Editing an antibody Fv against an SOS-response transcriptional repressor

A phenylalanine was the lone aromatic residue in a mostly helical, lysine-rich site on the target, an SOS-response transcriptional repressor. The binder was an antibody Fv. Nothing was made or assayed; all structures and binding effects are predictions.

Target sequence: MVYIRTRRRWRKVSVSKKVKALLLEREKKQSDLMEVLGMSSKQSLSNKFSNERWSAEDLVKIAEYCGCKLAFILPNGERITISNADLTDEAET

Starting design: VH: EVQLVQSGAEVKKPGESLKISCKGSGYNFTDSEIGWVRQMPGKGLEWMGIIDTLSLYTRYSPSFQGQVTISADKSISTAYLQWSSLKASDTAMYYCARDNDRTLGFGFDIWGQGTMVTVSS VL: DIQMTQSPSTLSASVGDRVTITCRASQSIRNYLAWYQQRPGKAPKLLIYKASNLASGVPSRFSGSGSGTEFTLTISSLQPDDFATYYCQHFDLFSLLSTFGQGTKVEIK

Co-folded model of the target and the binder:
């Protein structure tokens, strides 16, 4: 039985679409994201794309893998970057 | 050897449904996309749409949106193009093609042999 | 939507000629352009990707150049097997859609 869900259609606006565009621009393989994100299977990666399940950590790792930075761009053009260090700082008291 | 093998030629009547197939072999099917290209008799190539074989998301040319359905079955490395109700104007050669391993991203490097679809009364 | 226009529509040439085919985009497409050859009765074959990269197994007499809005495919010395129809294809990175040019038929003179 073929199961077809509306979330499998390419959305007009989609974080997954932006991730794919970045990978293509930076000439990186989509399958390499398994290792970059620590995923155990292609099905798990497929689920992130189809369900739009992107965490901030995922996006930072993808950006860095692509030689890019994840950032907020302020109205004046200044940037607030988010890096892996921002995501793993658990030791400070 | 990397190849795409399409289903055989079809002769149909207007109003009939049709689903043609494109089977990939010799590579990891979910590492690339499968596009569909129409060529009407004596005419040029028309990009119809493409399916991401990993996510199964599809993208259609505006000219073909709502006219056909592109799908895939990852378990048998096969992409499909289907019509719910054929028209005589659907008479054409239909190619499937692999968007060259996502690292290149910008060209169909492997093409199927084509499926001729003839729709006539 | 980005329009792709090839010129000329038909070109007559002799074996040994240098042949140049042009593809023009209505907007900048950077270098996201491919070239294909289609011999009569055959599936298309990729020649050039990303405007200037020669695809695997393609003879070195084929070359691509250009960026932005104007692109050329050049055959430095036309061979008998090169009488075919040639198509450019653009790929829009942001919409993830694609369009072919209308084709250029290279015929024997």
């Amino acid at each position: 039985m073929v199961y077809i869900r509306t979330r499998r259609r390419w959305r007009k606006v989609s974080v997954s679409k932006k991730v794919k565009a970045l990978l293509l621009e930076r000439e990186k393989k989509q399958s390499d994201l398994m290792e970059v994100l620590g995923m155990s299977s292609k099905q798990s990666l497929s689920n992130k794309f189809s369900n739009e399940r992107w965490s901030a950590e995922d996006l930072v790792k993808i950006a860095e893998y692509c030689g890019c930075k994840l950032a907020f761009i302020l109205p004046n053009g200044e940037r607030i970057t988010i890096s892996n260090a921002d995501l793993t700082d658990e030791a400070e008291t | 050897e990397v190849q795409l093998v399409q289903s055989g030629a079809e002769v149909k009547k207007p109003g009939e449904s049709l689903k043609i197939s494109c089977k990939g072999s010799g590579y990891n099917f979910t590492d690339s996309e499968i596009g569909w290209v129409r060529q009407m008799p004596g005419k040029g190539l028309e990009w119809m749409g493409i399916i991401d074989t990993l996510s199964l998301y599809t993208r259609y040319s505006p000219s073909f949106q709502g006219q056909v359905t592109i799908s895939a079955d990852k378990s048998i490395s096969t992409a499909y193009l289907q019509w719910s109700s054929l028209k005589a104007s659907d008479t054409a050669m239909y190619y499937c093609a692999r968007d060259n391993d996502r690292t290149l991203g910008f060209g169909f490097d492997i093409w199927g042999q084509g499926t001729m679809v003839t729709v006539s009364s | 939507d980005i329009q792709m226009t090839q010129s000329p529509s038909t070109l007559s040439a002799s074996v040994g000629d240098r042949v140049t085919i042009t593809c023009r985009a209505s907007q900048s497409i950077r270098n996201y352009l491919a070239w294909y050859q289609q011999r009569p009765g055959k599936a298309p074959k990729l020649l050039i990707y990303k405007a200037s990269n020669l695809a695997s197994g393609v003879p070195s007499r084929f070359s691509g150049s250009g960026s932005g809005t104007e692109f050329t495919l050049t055959i430095s010395s036309l061979q008998p097997d090169d009488f075919a129809t040639y198509y450019c294809q653009h790929f829009d990175l942001f919409s993830l859609l694609s369009t072919f040019g209308q084709g250029t038929k290279v015929e024997i003179k």

Numbering is sequential along each chain. At the start, heavy-chain carboxylates paired with target K20 and K42, while the light chain covered target L24 and paired with E25 and E27. Each trial was compared with the best design so far, called the working design.

1. Heavy-chain CDR-H3 received R to E at position 102 and T to S at position 103. Neither old residue touched the target steadily. Computed binding went down, and the pair was dropped. The variant could not be placed reliably, so contacts offered no explanation.

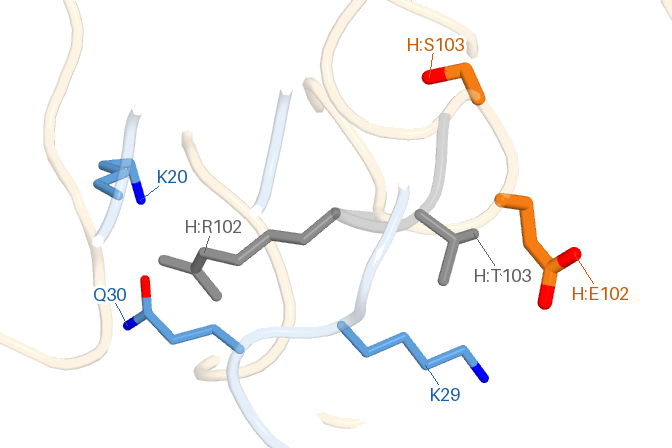
Heavy-chain R to E at position 102 and T to S at position 103, overlaid on the earlier pose near target K20, K29 and Q30, with old side chains gray, new ones orange and target residues blue. Only one of the repeated predictions is pictured each time, with dashes for its possible hydrogen bonds; the description keeps to bonds found in a majority of the models.

2. The edit was L to V at light-chain position 93, where leucine lay against target A21, L24 and E25. The variant was expected to be a weaker binder and was discarded. Its pose was uncertain; in this background, the shorter valine may have covered the helix less well.

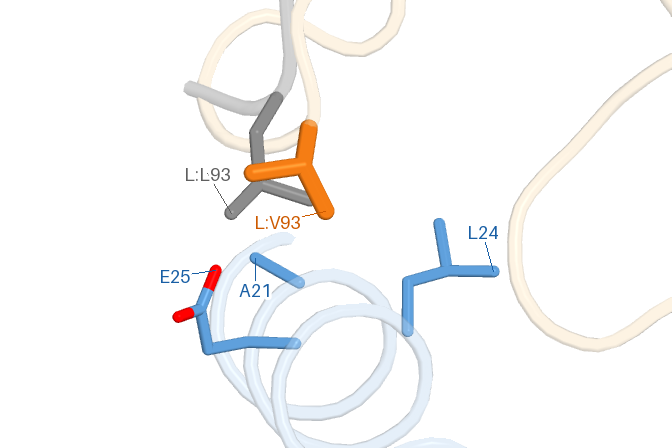
Light-chain L to V at position 93, with target A21, L24 and E25.

3. Heavy-chain Y57, which only grazed target R8, was edited from Y to L. Computed binding went up, giving a new working design. Leucine packed against target W10 and S50, although heavy-chain L54 left target Q30. Nonpolar contact with the tryptophan probably outweighed that loss.

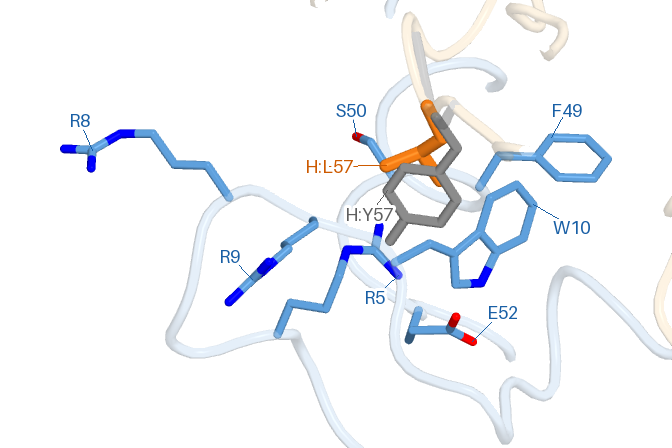
Heavy-chain Y to L at position 57, with target R8, W10, F49 and S50.

4. This trial combined heavy-chain D to S at position 31 and D to Y at position 52 with light-chain S to P at position 95. Heavy-chain D31 had touched target S31 and paired with K42; heavy-chain D52 had bonded to target K20 and Q30; the light-chain serine had brushed target K17. Computed binding fell sharply, and all three were rejected. No dependable pose emerged. Removing two salt bridges was a plausible cause, though no edit was isolated.

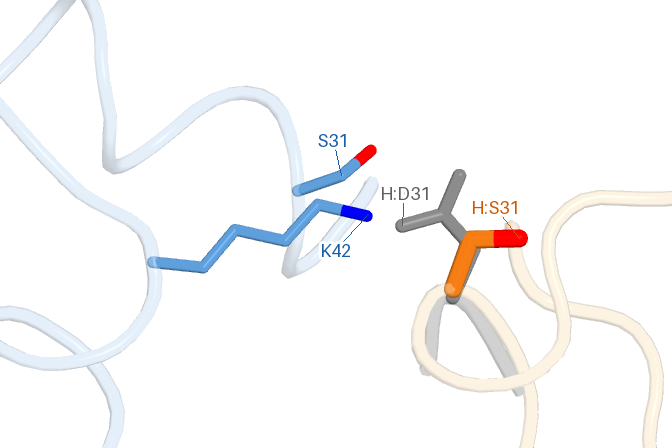
Heavy-chain D to S at position 31, overlaid on the earlier pose beside target S31 and K42.

5. The heavy chain received N to D at position 28, which had scarcely reached target K42, and S to T at position 55, which rested on target F49. The pair was expected to help and was kept. Aspartate formed another salt bridge with K42, threonine stayed on F49, and heavy-chain L56 gained contact with target R5, T6 and R7. The added charge pairing may have contributed, but the edits were never separated.

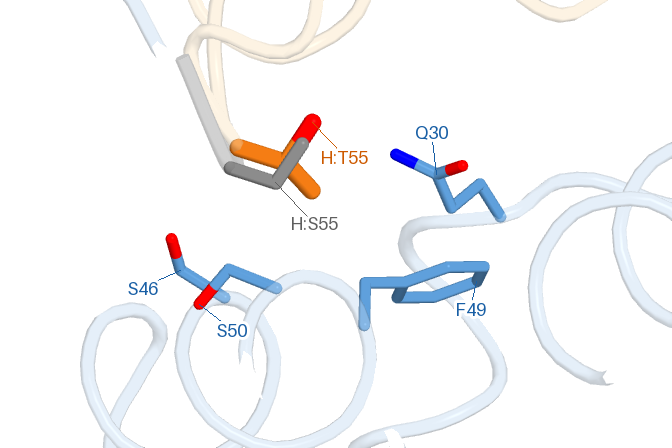
Heavy-chain S to T at position 55, with target Q30, S46, F49 and S50.

6. The edit was D to L at heavy-chain position 101, where aspartate touched target K29 and hydrogen-bonded to target S31. In the prediction it scored below the working design and was set aside. Leucine met target L24 instead, and heavy-chain L56 lost target R5, T6 and R7. The new packing apparently did not repay these losses.

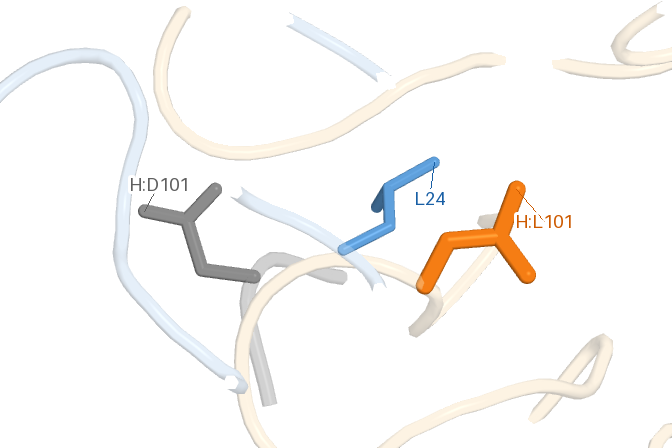
Heavy-chain D to L at position 101, with the old binder overlaid on the new pose beside target L24.

7. Heavy-chain D to L at position 101 and light-chain L to V at position 93 returned, with heavy-chain G to I at position 105. The aspartate had contacted target K29 and S31, the leucine A21 and E25, and the glycine, faintly, L24. Computed binding rose, and all three were carried forward. The pose shifted: heavy-chain L101 touched the target only lightly and I105 had no steady contact, while light-chain V93 met target L24 and E25. Heavy-chain L57 gained target K17 and K20, light-chain Y32 hydrogen-bonded to target E27, and heavy-chain L56 lost its contacts with target R5 to R7. Two of these edits had been expected to hurt alone, so the gain probably belonged to the combination and its new pose.

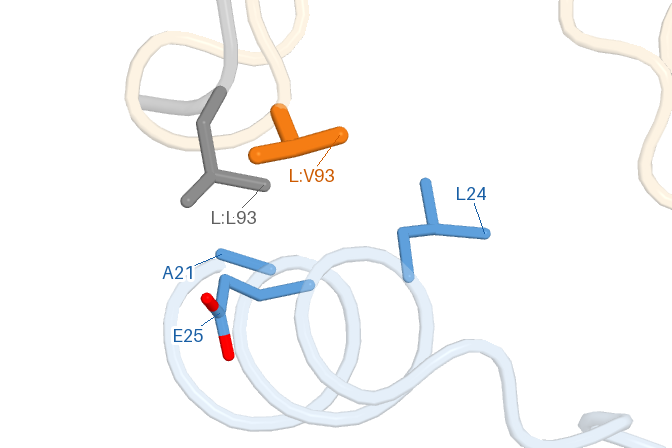
Light-chain L to V at position 93, with target A21, L24 and E25.

8. The edit was E to D at heavy-chain position 33, a salt-bridge partner of target K20. It was expected to hurt and was not retained. The bridge survived, but heavy-chain R59 moved from target K20 toward K17, and light-chain Y32 stopped packing on target E27. A shorter reach may have disturbed the surrounding fit.

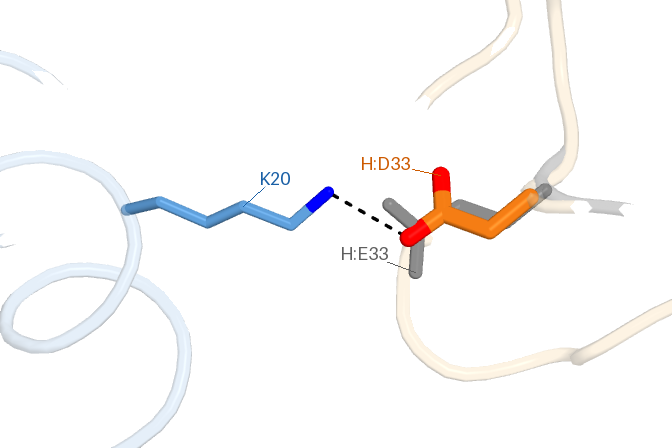
Heavy-chain E to D at position 33, with target K20.

9. Light-chain R30, paired with target E25, was edited from R to K. Computed binding was essentially unchanged, so arginine stayed. Lysine made the same salt bridge, suggesting that either cation served.

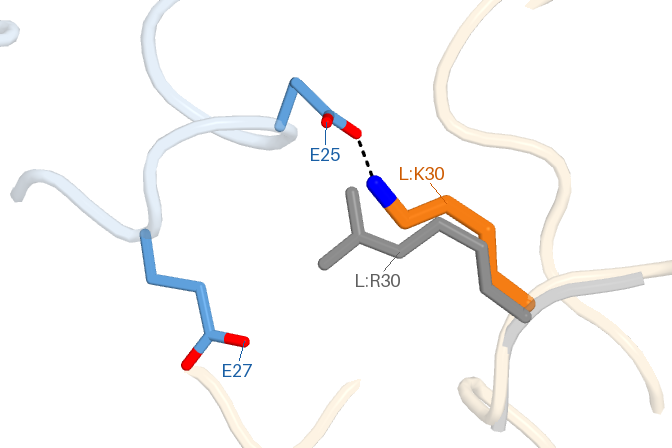
Light-chain R to K at position 30, with target E25 and E27.

10. R to E at heavy-chain position 102 was tried alone. The arginine now lay near the like charge of target K29. The variant was expected to be a stronger binder and became the working design. Glutamate paired with K29 and hydrogen-bonded to target S31, while light-chain R30 gained packing on target E25. Turning repulsion into attraction was the likely benefit. In trial 1, this edit had come with a second one, and before position 102 had any steady contact.

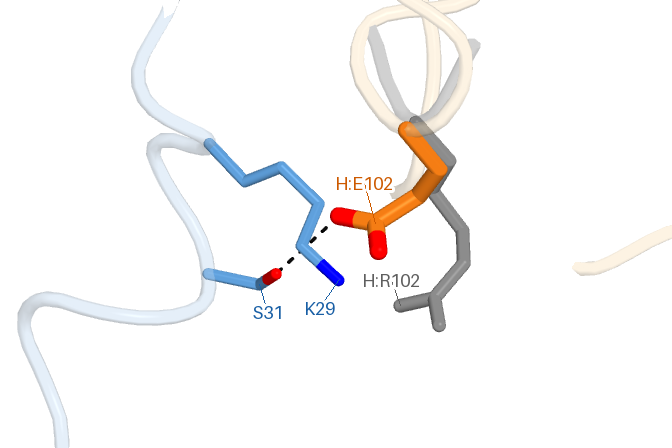
Heavy-chain R to E at position 102, with target K29 and S31.

11. The edit was D to E at heavy-chain position 52, which paired with target K20 and hydrogen-bonded to Q30. Computed binding declined, and aspartate was retained. Both bonds persisted, and heavy-chain T55 and L57 gained target S46 and F49, respectively. However, L57 left target K17, and heavy-chain framework K74 lost its hydrogen bonds to target Q43 and S46. The extra methylene probably displaced its neighbors.

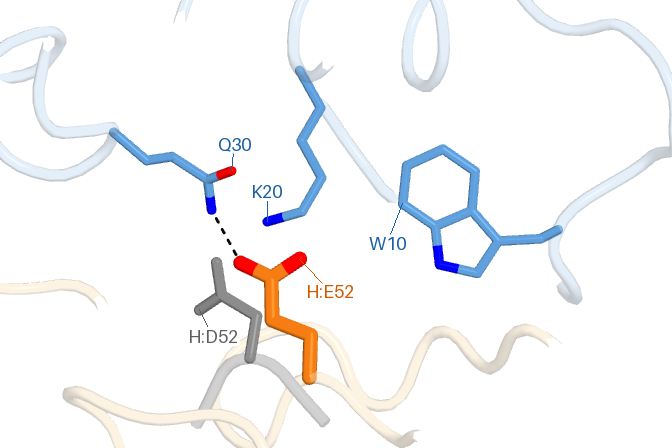
Heavy-chain D to E at position 52, with target W10, K20 and Q30.

12. The same heavy-chain partner of target K20 and Q30 was edited from D to T at position 52. This variant scored below the working design in the prediction and was dropped. Threonine offered K20 only a neutral hydrogen bond and missed Q30. Together with trial 11, this suggested that both charge and length mattered.

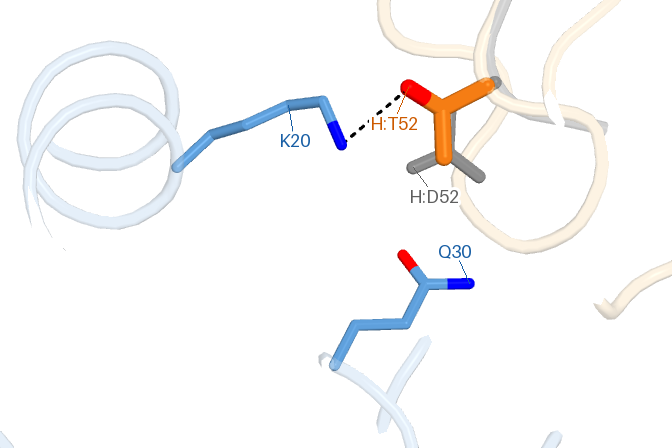
Heavy-chain D to T at position 52, with target K20 and Q30.

13. The edit was Y to N at light-chain position 32, where tyrosine packed against and hydrogen-bonded to target E27. Computed binding held about level, and the working design stood. Asparagine made no lasting contact, and light-chain R30 lost its packing on target E25. These contacts apparently contributed little.

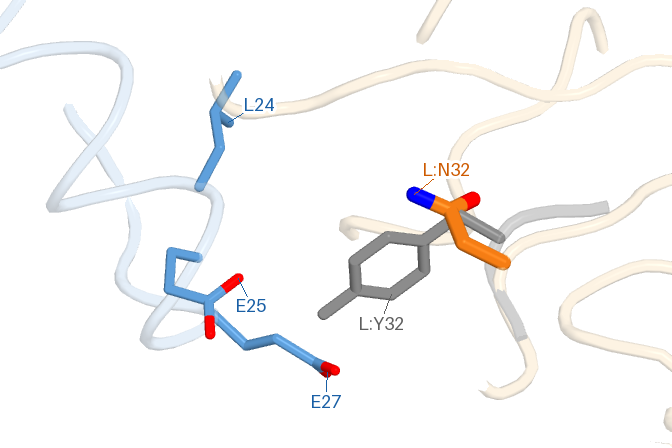
Light-chain Y to N at position 32, with target L24, E25 and E27.

14. The edit was R to D at light-chain position 30, where arginine packed against and paired with target E25. Little difference in binding was predicted, and the edit was not adopted. Aspartate had no steady partner, so the salt bridge seemed dispensable.

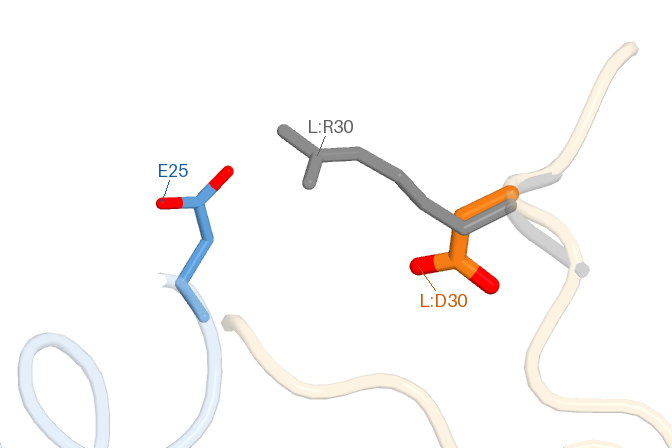
Light-chain R to D at position 30, with target E25.

15. The heavy chain received E to Q at position 33, which had paired with target K20, and L to N at position 54, which had packed on target K42 and S46. The variant was expected to bind more weakly and was discarded. Glutamine only hydrogen-bonded to K20. Asparagine bonded to the K42 backbone and kept the backbone hydrogen bond to S46, but no longer packed there. Lost charge pairing or lost nonpolar contact could each have been responsible.

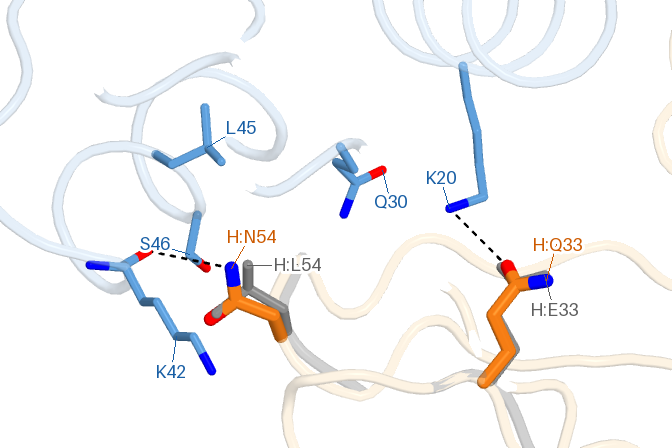
Heavy-chain L to N at position 54 and E to Q at position 33, with target K20, Q30, K42 and S46.

16. The heavy-chain edits were T to L at position 55, R to Q at position 59 and L to R at position 104. The old residues had touched target F49, K20 and the E27–K29 loop, respectively. Computed binding went down, and none was kept. Leucine spread across target Q30, L45 and F49, glutamine bonded to K17, and arginine reached E27 and the L24 backbone. Meanwhile, heavy-chain D31 lost its bridge to target K42, and heavy-chain L54 shifted from target S46 to Q30 and S31. Those losses may have outweighed the gains, but no single edit could be blamed.

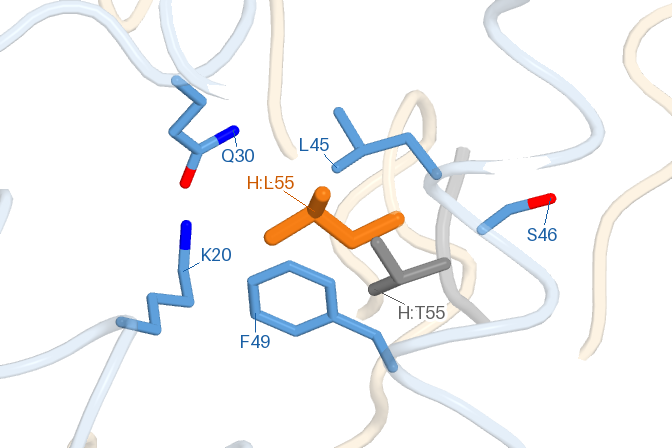
Heavy-chain T to L at position 55, with target Q30, L45, S46 and F49.

The best design came from trial 10, carrying the edits of trials 3, 5 and 7 as well. Its modelled interface was confident, and its computed binding was far above that of the start.

Final design: VH: EVQLVQSGAEVKKPGESLKISCKGSGYDFTDSEIGWVRQMPGKGLEWMGIIDTLTLLTRYSPSFQGQVTISADKSISTAYLQWSSLKASDTAMYYCARDNLETLIFGFDIWGQGTMVTVSS VL: DIQMTQSPSTLSASVGDRVTITCRASQSIRNYLAWYQQRPGKAPKLLIYKASNLASGVPSRFSGSGSGTEFTLTISSLQPDDFATYYCQHFDVFSLLSTFGQGTKVEIK

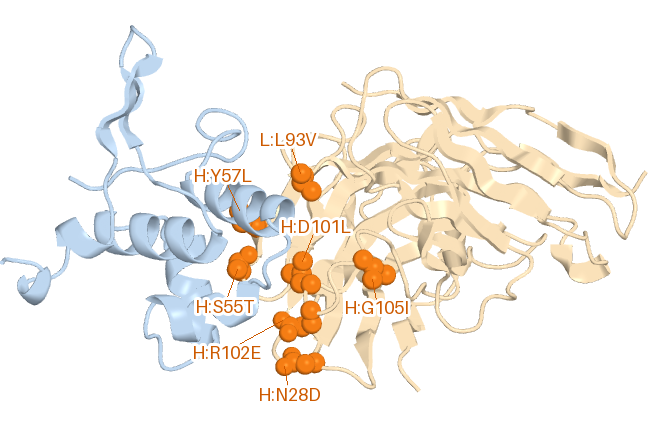
The final complex, with the target pale blue, the binder pale orange and side chains changed from the start as orange spheres.

The predictions favored carboxylates facing the target's lysines: heavy-chain D28 and D31 at K42, E33 and D52 at K20, and E102 at K29. Around these, the preferred design placed heavy-chain L54 against target S46, T55 on F49, L57 along K17 and K20, and L104 on the loop. Heavy-chain F106 and light-chain F91 and V93 covered target L24 with nonpolar side chains. Light-chain positions 30 and 32, facing target E25 and E27, tolerated change. The predictions disfavored resizing or neutralizing the carboxylates at target K20 and placing arginine beside K29, and they showed that an edit's expected effect could reverse with its companions and the pose.